User: What is the target, and where does the binder sit on it?

Reply: It is a bacterial DUF2007 domain-containing protein. The binder, a nanobody, is modelled against a largely helical surface bordered by strand and loop residues. Every structure and binding effect described here is computed, not measured.

User: Here are the starting sequences, each numbered sequentially along its chain, with no antibody numbering scheme.

Target: MWVELMEVKNAYIAEAWKELFNAEGLAVRVVPLSEKWAEAGELEPRKLYVPQGKLHVAKEIMRKI

Starting nanobody: EVQLLESGGGLVQPGGSLRLSCAASGFFDGRFLWSWVRQAPGKGPEWVSGILWSTGRTYYADSVKGRFTISRDNSKNTLYLQMNSLRAEDTAVYYCAKFYLSMDYPDFDFYRGQGTLVTVSS

The two are predicted to dock like this:
């Protein structure tokens, strides 16, 4: 299942992190904080989720870059 | 004050090429991902490509791998995107952006320019 890694301040940062994690072999899901995700603006915050048990992998990737 | 200025957009036929430039001014501290982001009409932003300033490692979205090449010229403080084999779905406003990606700076403002329009059409 998925667990929350972090909240980032906009869609641009979220997509950049997602692509960085994917390049390192880690799956990530990006979810807008707004309940109306389809209407969320590009500058609204996003949450990033990683697979359960992969938090330490995500944090190690963030530490290295 | 930090400013990013994109240029090089225009109208091009499918299969054609364009080279986008982004001139940066101002001073940044920290580690960042210098990126191209695009937004097609009626759609959300799509991160296209980035280069890690600290290592020079490049990253590409799957949709552009093999067709686009990101590069930089440190002497001119300029970021480039060479776009080849352009398709109609590449039509968008292209933004140059800097992102601070460390845990120390996850909420530092990202900076983007006004964008440059790329239209791929017959």
């Amino acid at each position: 299942m998925w667990v929350e890694l972090m909240e980032v301040k906009n869609a641009y940062i979220a997509e950049a992190w997602k692509e960085l994690f994917n390049a390192e072999g880690l799956a990530v899901r990006v979810v807008p904080l707004s309940e109306k995700w389809a209407e969320a603006g590009e500058l609204e915050p996003r949450k990033l989720y990683v697979p359960q048990g992969k938090l330490h992998v995500a944090k190690e990737i963030m530490r290295k870059i | 004050e930090v400013q990013l200025l994109e240029s090089g957009g225009g109208l091009v036929q499918p299969g054609g090429s364009l080279r986008l430039s982004c001139a940066a001014s101002g001073f940044f501290d920290g580690r960042f991902l210098w990126s191209w982001v695009r937004q097609a009409p009626g759609k959300g932003p799509e991160w296209v490509s980035g280069i890690l300033w600290s290592t020079g490692r490049t990253y590409y979205a799957d949709s552009v791998k093999g067709r686009f090449t990101i590069s930089r010229d440190n002497s001119k403080n300029t970021l480039y995107l060479q776009m080849n084999s352009l398709r109609a779905e590449d039509t968008a406003v292209y933004y140059c952006a800097k992102f601070y990606l460390s845990m120390d700076y996850p909420d530092f403002d990202f900076y983007r320019g006004q964008g440059t329009l790329v239209t791929v059409s017959s």

Suppose the nanobody gets F99G/D109T. What happens to binding?

Reply: Predicted binding decreases, so the starting design remains the current lead. In the binder's CDR3, F99 rests against target Y12, I13 and A16, and D109 forms a salt bridge with target K9. The substitutions remove both ring and charge, but the mutant cannot be placed reliably, and neither can be blamed alone.

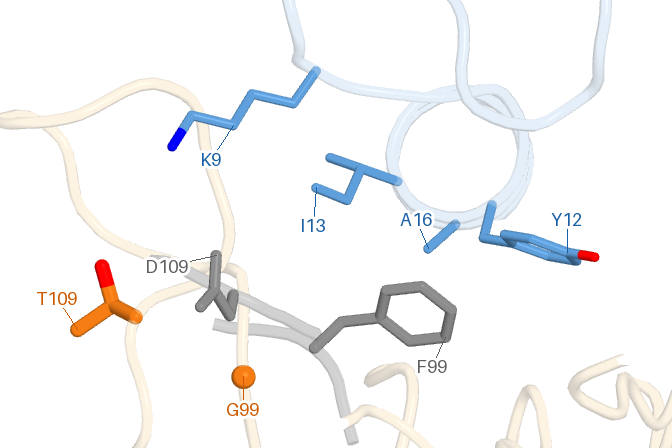
F99G/D109T beside target K9, Y12, I13 and A16, with old side chains gray, new ones orange and target residues blue. Only one of the repeated predictions is pictured each time, with dashes for its possible hydrogen bonds; the text counts only contacts that most of the models share.

User: Does F99I bind less or more avidly than the current lead?

Reply: About equally avidly, by prediction, and it is not adopted. Isoleucine keeps the hydrophobic contacts with target I13 and A16 but misses Y12, and binder D107 stops leaning on target K9. These losses carry no evident cost here.

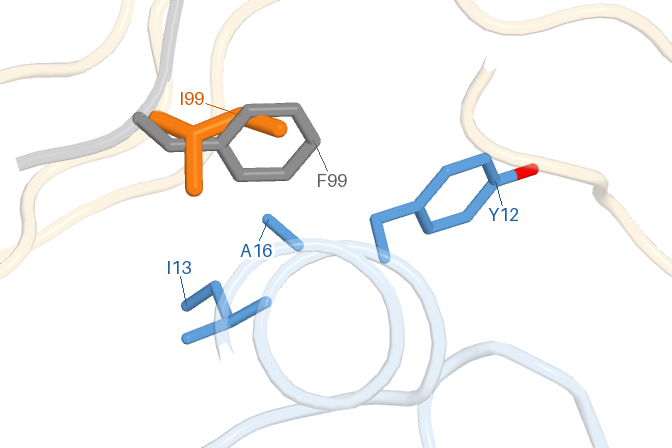
F99I with target Y12, I13 and A16.

User: Describe how F110E binds compared with the current lead.

Reply: It is predicted to bind more weakly and is dropped. F110, in CDR3, lies against target Y12, whereas the glutamate mutant has no dependable modelled position. Putting a charge in place of a ring probably spoils that aromatic contact.

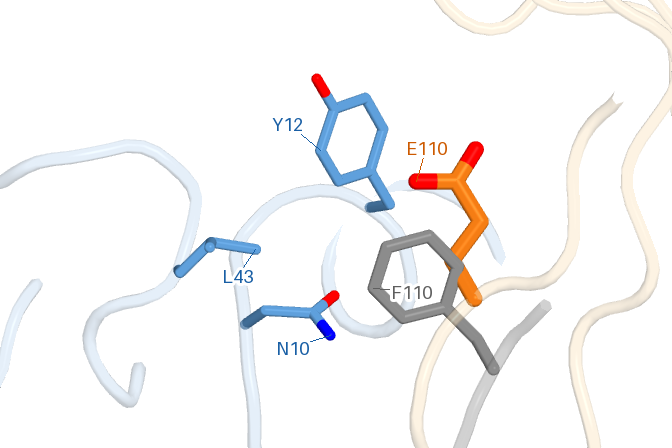
F110E with target N10, Y12 and L43.

User: Give me a call on F108S: keep, cut, or indifferent?

Reply: Keep; predicted binding improves, and this becomes the current lead. In CDR3, F108 only grazes target K9 and I13, while S108 hydrogen-bonds to K9 through its own backbone. A smaller side chain may let the loop settle closer. Binder P45 also gains target A11, although binder R31 and L33 lose their packing against target I65 and A16, respectively.

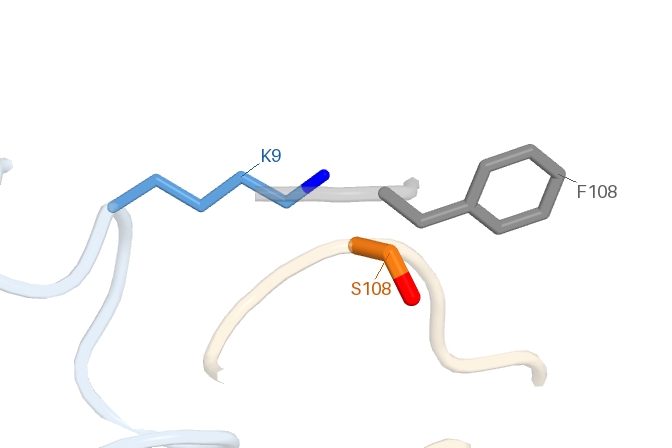
F108S with target K9.

User: What does P106E do to affinity?

Reply: It raises predicted affinity and joins F108S in the current lead. The CDR3 proline contacts target M6, W17 and M62, with a backbone hydrogen bond to W17; glutamate merely brushes target K9. Binder D107 also loses its hold on target V8 and K9, but binder Y105 now lies along target E7, V8 and K9. Removing the rigid proline seems to rearrange the loop, which may matter more than the new charge.

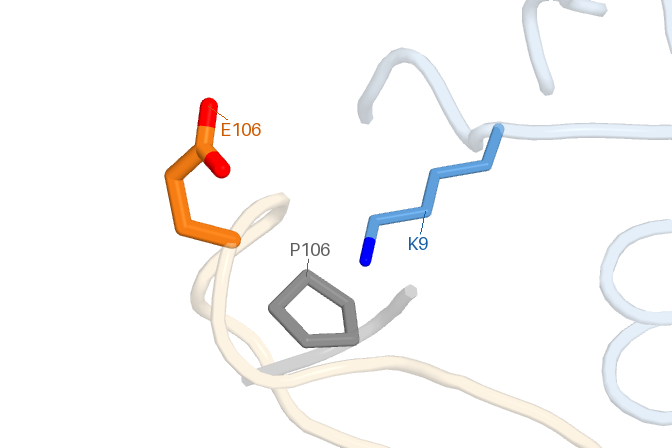
P106E near target K9, with the old binder laid onto the new pose.

User: If I introduce F99T, what happens to binding?

Reply: Computed binding decreases, so the lead stands. Threonine retains target I13 and A16 but loses Y12. Binder L33 regains target A16, while binder P45, W47 and F110 lose target A11, A16 and N10, respectively. A small, polar side chain probably fills this hydrophobic patch poorly.

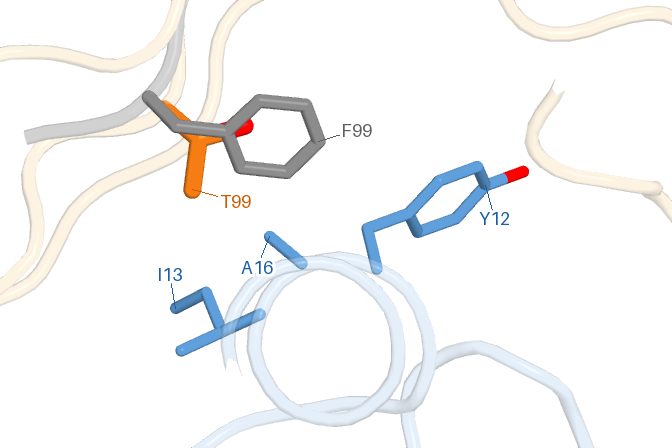
F99T with target Y12, I13 and A16.

User: Does F99M bind less or more avidly than the current lead?

Reply: Less avidly in the prediction, so F99 stays. Methionine reaches target Y12 but gives up I13 and A16, though binder L101 picks up target I13. Apparently this flexible chain cannot span the patch as the flat ring does.

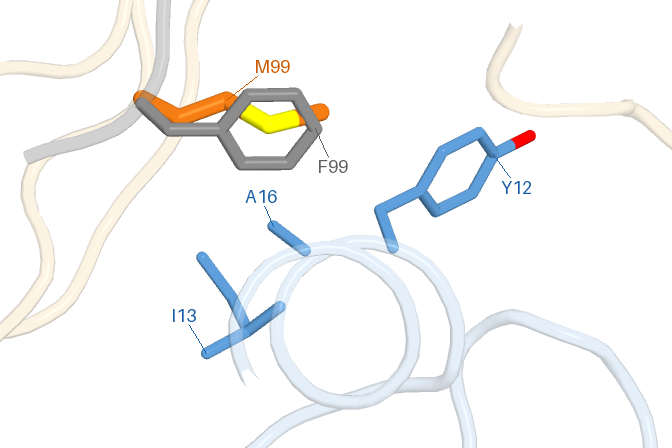
F99M with target Y12, I13 and A16.

User: How does Y105Q bind compared with the current lead?

Reply: It is expected to bind more weakly and is set aside. The CDR3 tyrosine covers target E7, V8 and K9, and glutamine keeps only E7 and V8. An aromatic ring can lie along the hydrocarbon part of a lysine, and losing that may be the cost.

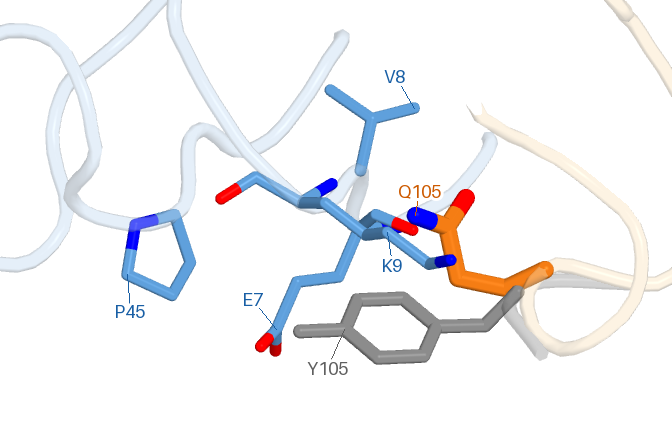
Y105Q with target E7, V8, K9 and P45.

User: Keep, cut, or indifferent on S54G/D107K?

Reply: Keep; modelled binding improves, and both substitutions enter the current lead. Neither binder position 54, in CDR2, nor 107, in CDR3, touches the target consistently before or after. The contacts do not explain the gain or show which substitution supplies it.

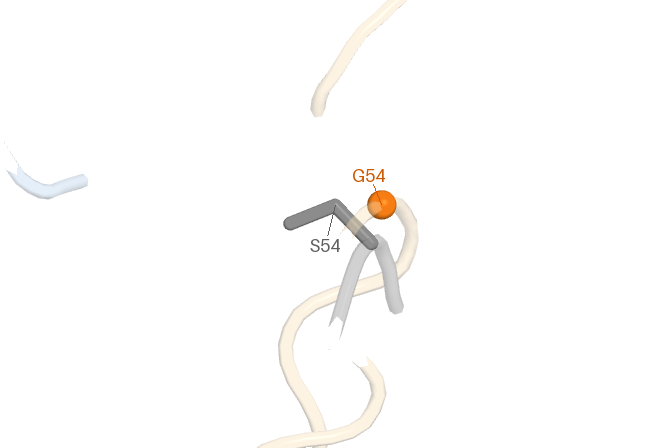
S54G, with no target residue close enough to draw.

User: What does F99I do to affinity in this lead?

Reply: It reduces predicted affinity and is not kept. Isoleucine again holds target I13 and A16 without Y12. Binder L33 gains target A16, but binder P45 loses target A11, and hydrogen bonds vanish from binder Q39 to target Y12 and binder Y59 to target E24. Those wider losses may explain why a substitution tolerated in the starting design costs something here.

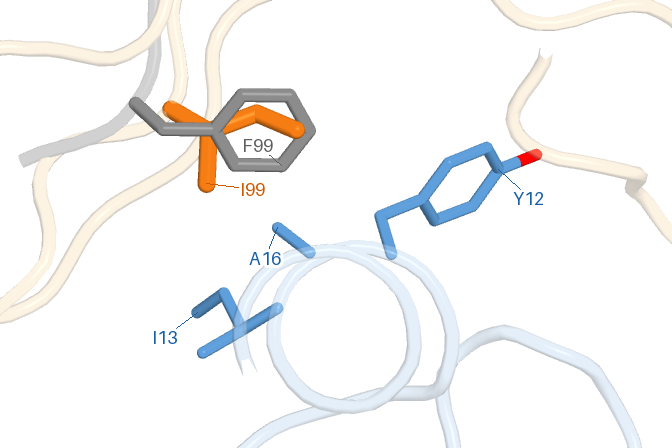
F99I with target Y12, I13 and A16.

User: Suppose I introduce L52I/Y105D. What happens to binding?

Reply: Predicted binding stays about level, and the lead is unchanged. At CDR2 position 52, either side chain touches target I65. Binder D105 keeps target V8 and trades tyrosine's packing against E7 and K9 for backbone-mediated hydrogen bonds with K9, while binder L101 gains target I13. The new bonds may offset the missing ring, though the pairing leaves that uncertain.

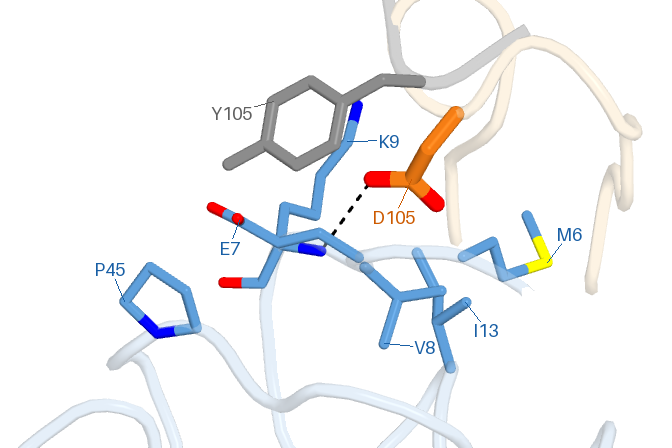
Y105D with target M6, E7, V8, K9, I13 and P45.

User: Is L101M a less or more avid binder than the current lead?

Reply: Less avid, as computed, so leucine stays. In CDR3, L101 touches target W17; methionine adds A16 and I65, and binder F110 gains target I13. However, binder Q39 loses its hydrogen bond to target Y12, and binder P45 leaves target A11. The longer side chain may gain local contact at the expense of the framework's fit.

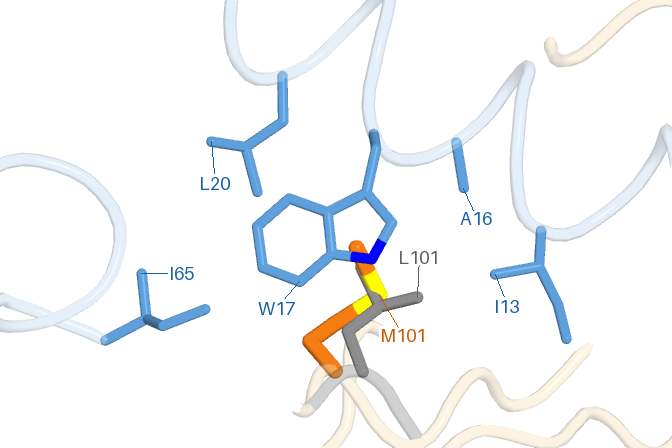
L101M with target I13, A16, W17, L20 and I65.

User: Describe how F99I/D109S binds relative to the current lead.

Reply: It binds more weakly in the prediction and is discarded. Binder position 99 loses target Y12. Binder D109 by now only skims target K9 and I13, and serine skims just I13. Binder F110 swaps target N10 for I13, and binder Y59 loses its hydrogen bond to target E24. F99I alone already sets this lead back, so D109S need not be harmful.

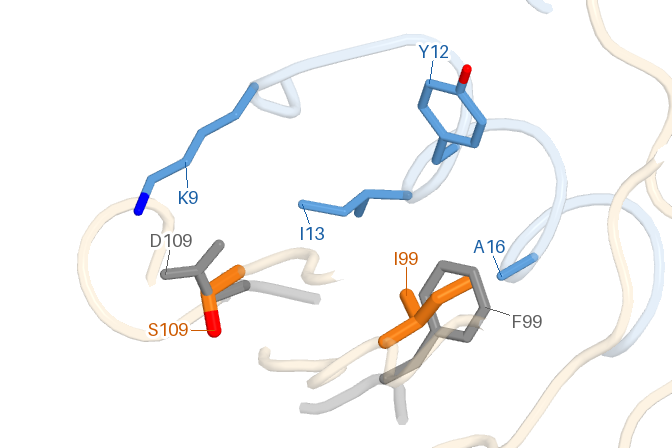
F99I/D109S with target K9, Y12, I13 and A16.

User: Your call on L33V: keep, cut, or indifferent?

Reply: Keep; computed binding improves, making this the current lead. In CDR1, L33 sits against target L20, whereas valine scarcely reaches L20 and I65. Binder W47 now meets target L20 and binder Y59 settles against target E24, though binder P45 loses target E42. Trimming the side chain may let those aromatics move closer.

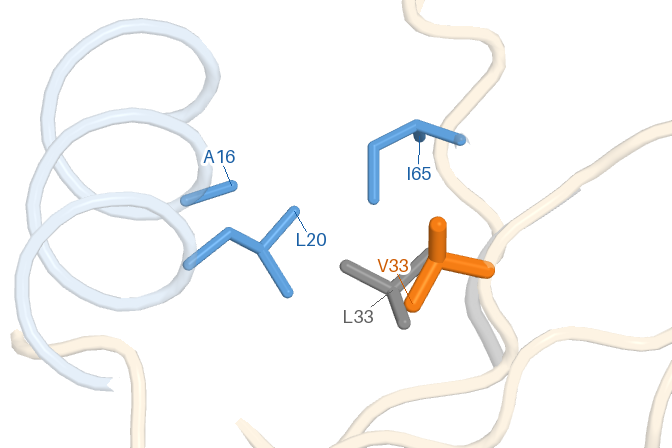
L33V with target A16, L20 and I65.

User: With V33 in place, what does F99I do to affinity?

Reply: It lowers expected affinity, so the lead keeps F99. Isoleucine once more retains target I13 and A16 but not Y12. Binder P45, L101 and S108 gain target E42, A16 and I13, respectively. Yet binder Q39 loses its hydrogen bond to target Y12, and the newly gained contacts of binder W47 and Y59 disappear, suggesting that the ring helps seat the wider interface.

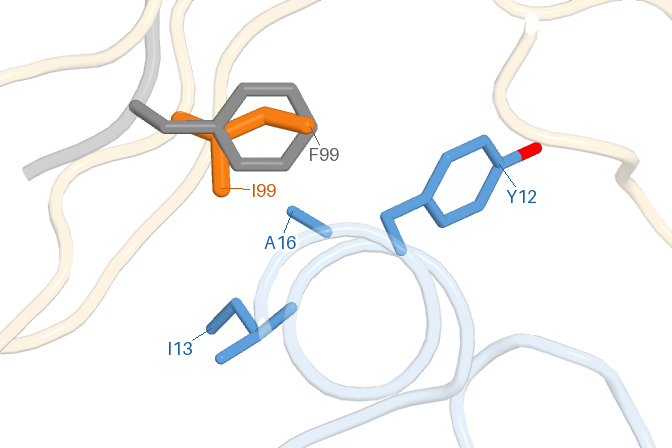
F99I with target Y12, I13 and A16.

User: What happens to binding if I introduce F99V/L101I?

Reply: Predicted binding falls sharply, and the mutant is rejected. Binder V99 keeps target I13 and A16 but loses Y12, while binder I101 touches target W17 and I65, as leucine does in this lead. Binder P45 regains target E42, but binder Y59 and A61 lose packing against target E24 and E19, respectively. Two beta-branched residues so close together might constrain CDR3, but the contacts do not account for the size of the drop or divide the blame.

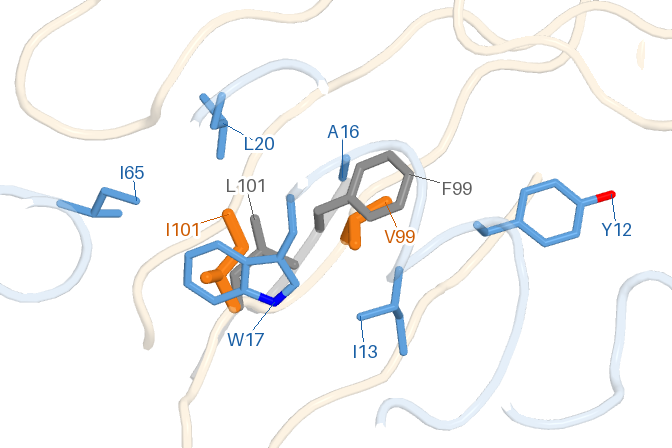
F99V/L101I with target Y12, I13, A16, W17, L20 and I65.

User: Does Y105H/S108E bind less or more avidly than the current lead?

Reply: Less avidly, as modelled, so neither substitution is kept. Binder H105 touches target E7 and hydrogen-bonds to its backbone, but loses tyrosine's contacts with V8 and K9. Binder E108 preserves the backbone bond to target K9, adding contact with I13 and a hydrogen bond to W17. Binder F110 gains target I13, and binder M103 loses target K59. Losing the tyrosine's coverage may outweigh the additions, though neither substitution is seen alone.

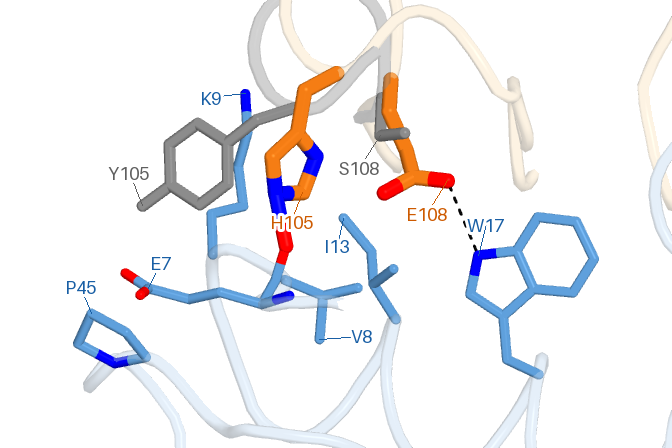
Y105H/S108E with target E7, V8, K9, I13, W17 and P45.

User: Which design is best overall?

Reply: The lead carrying L33V/S54G/P106E/D107K/F108S. It is predicted to bind far better than the starting nanobody, with moderate confidence in the modelled interface.

Final nanobody: EVQLLESGGGLVQPGGSLRLSCAASGFFDGRFVWSWVRQAPGKGPEWVSGILWGTGRTYYADSVKGRFTISRDNSKNTLYLQMNSLRAEDTAVYYCAKFYLSMDYEKSDFYRGQGTLVTVSS

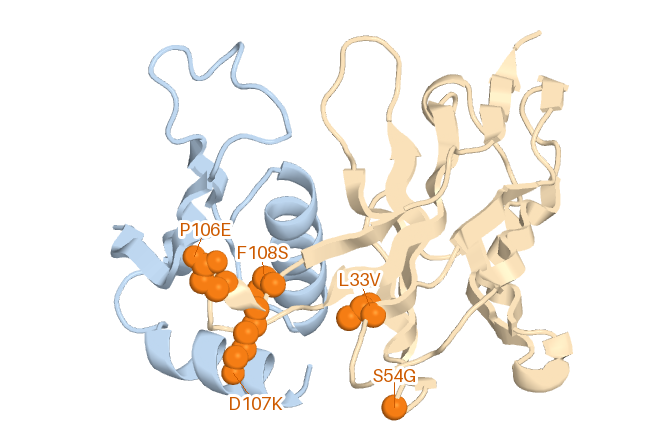
The whole final complex, with the target pale blue, the binder pale orange and side chains that differ from the start as orange spheres.

User: So what does this target want from a binder?

Reply: The predictions favor surrounding target Y12, with binder V37, P45, F99 and F110 packed against it and Q39 and R112 supplying hydrogen bonds. Of the residues tried at binder position 99, only phenylalanine spans target Y12, I13 and A16.

Further along, binder W47 and Y59 cover target L20, and binder R57 pairs with target E24, though these positions are not varied. Hydrophobic binder residues L52, L101 and M103 meet the patch around target W17, M62 and I65.

Near target K9, the predictions favor backbone hydrogen bonds from binder E106 and S108, with tyrosine at 105; aspartate there is tolerated alongside L52I. They also favor the smaller valine at binder position 33 and, for unclear reasons, G54 with K107.

In the binder, they argue against smaller or flexible replacements for F99, glutamate at 110, glutamine at 105 and methionine at 101, and against restoring proline at 106 or phenylalanine at 108. They favor side chains that let the whole interface settle, even when those side chains touch less of the target themselves.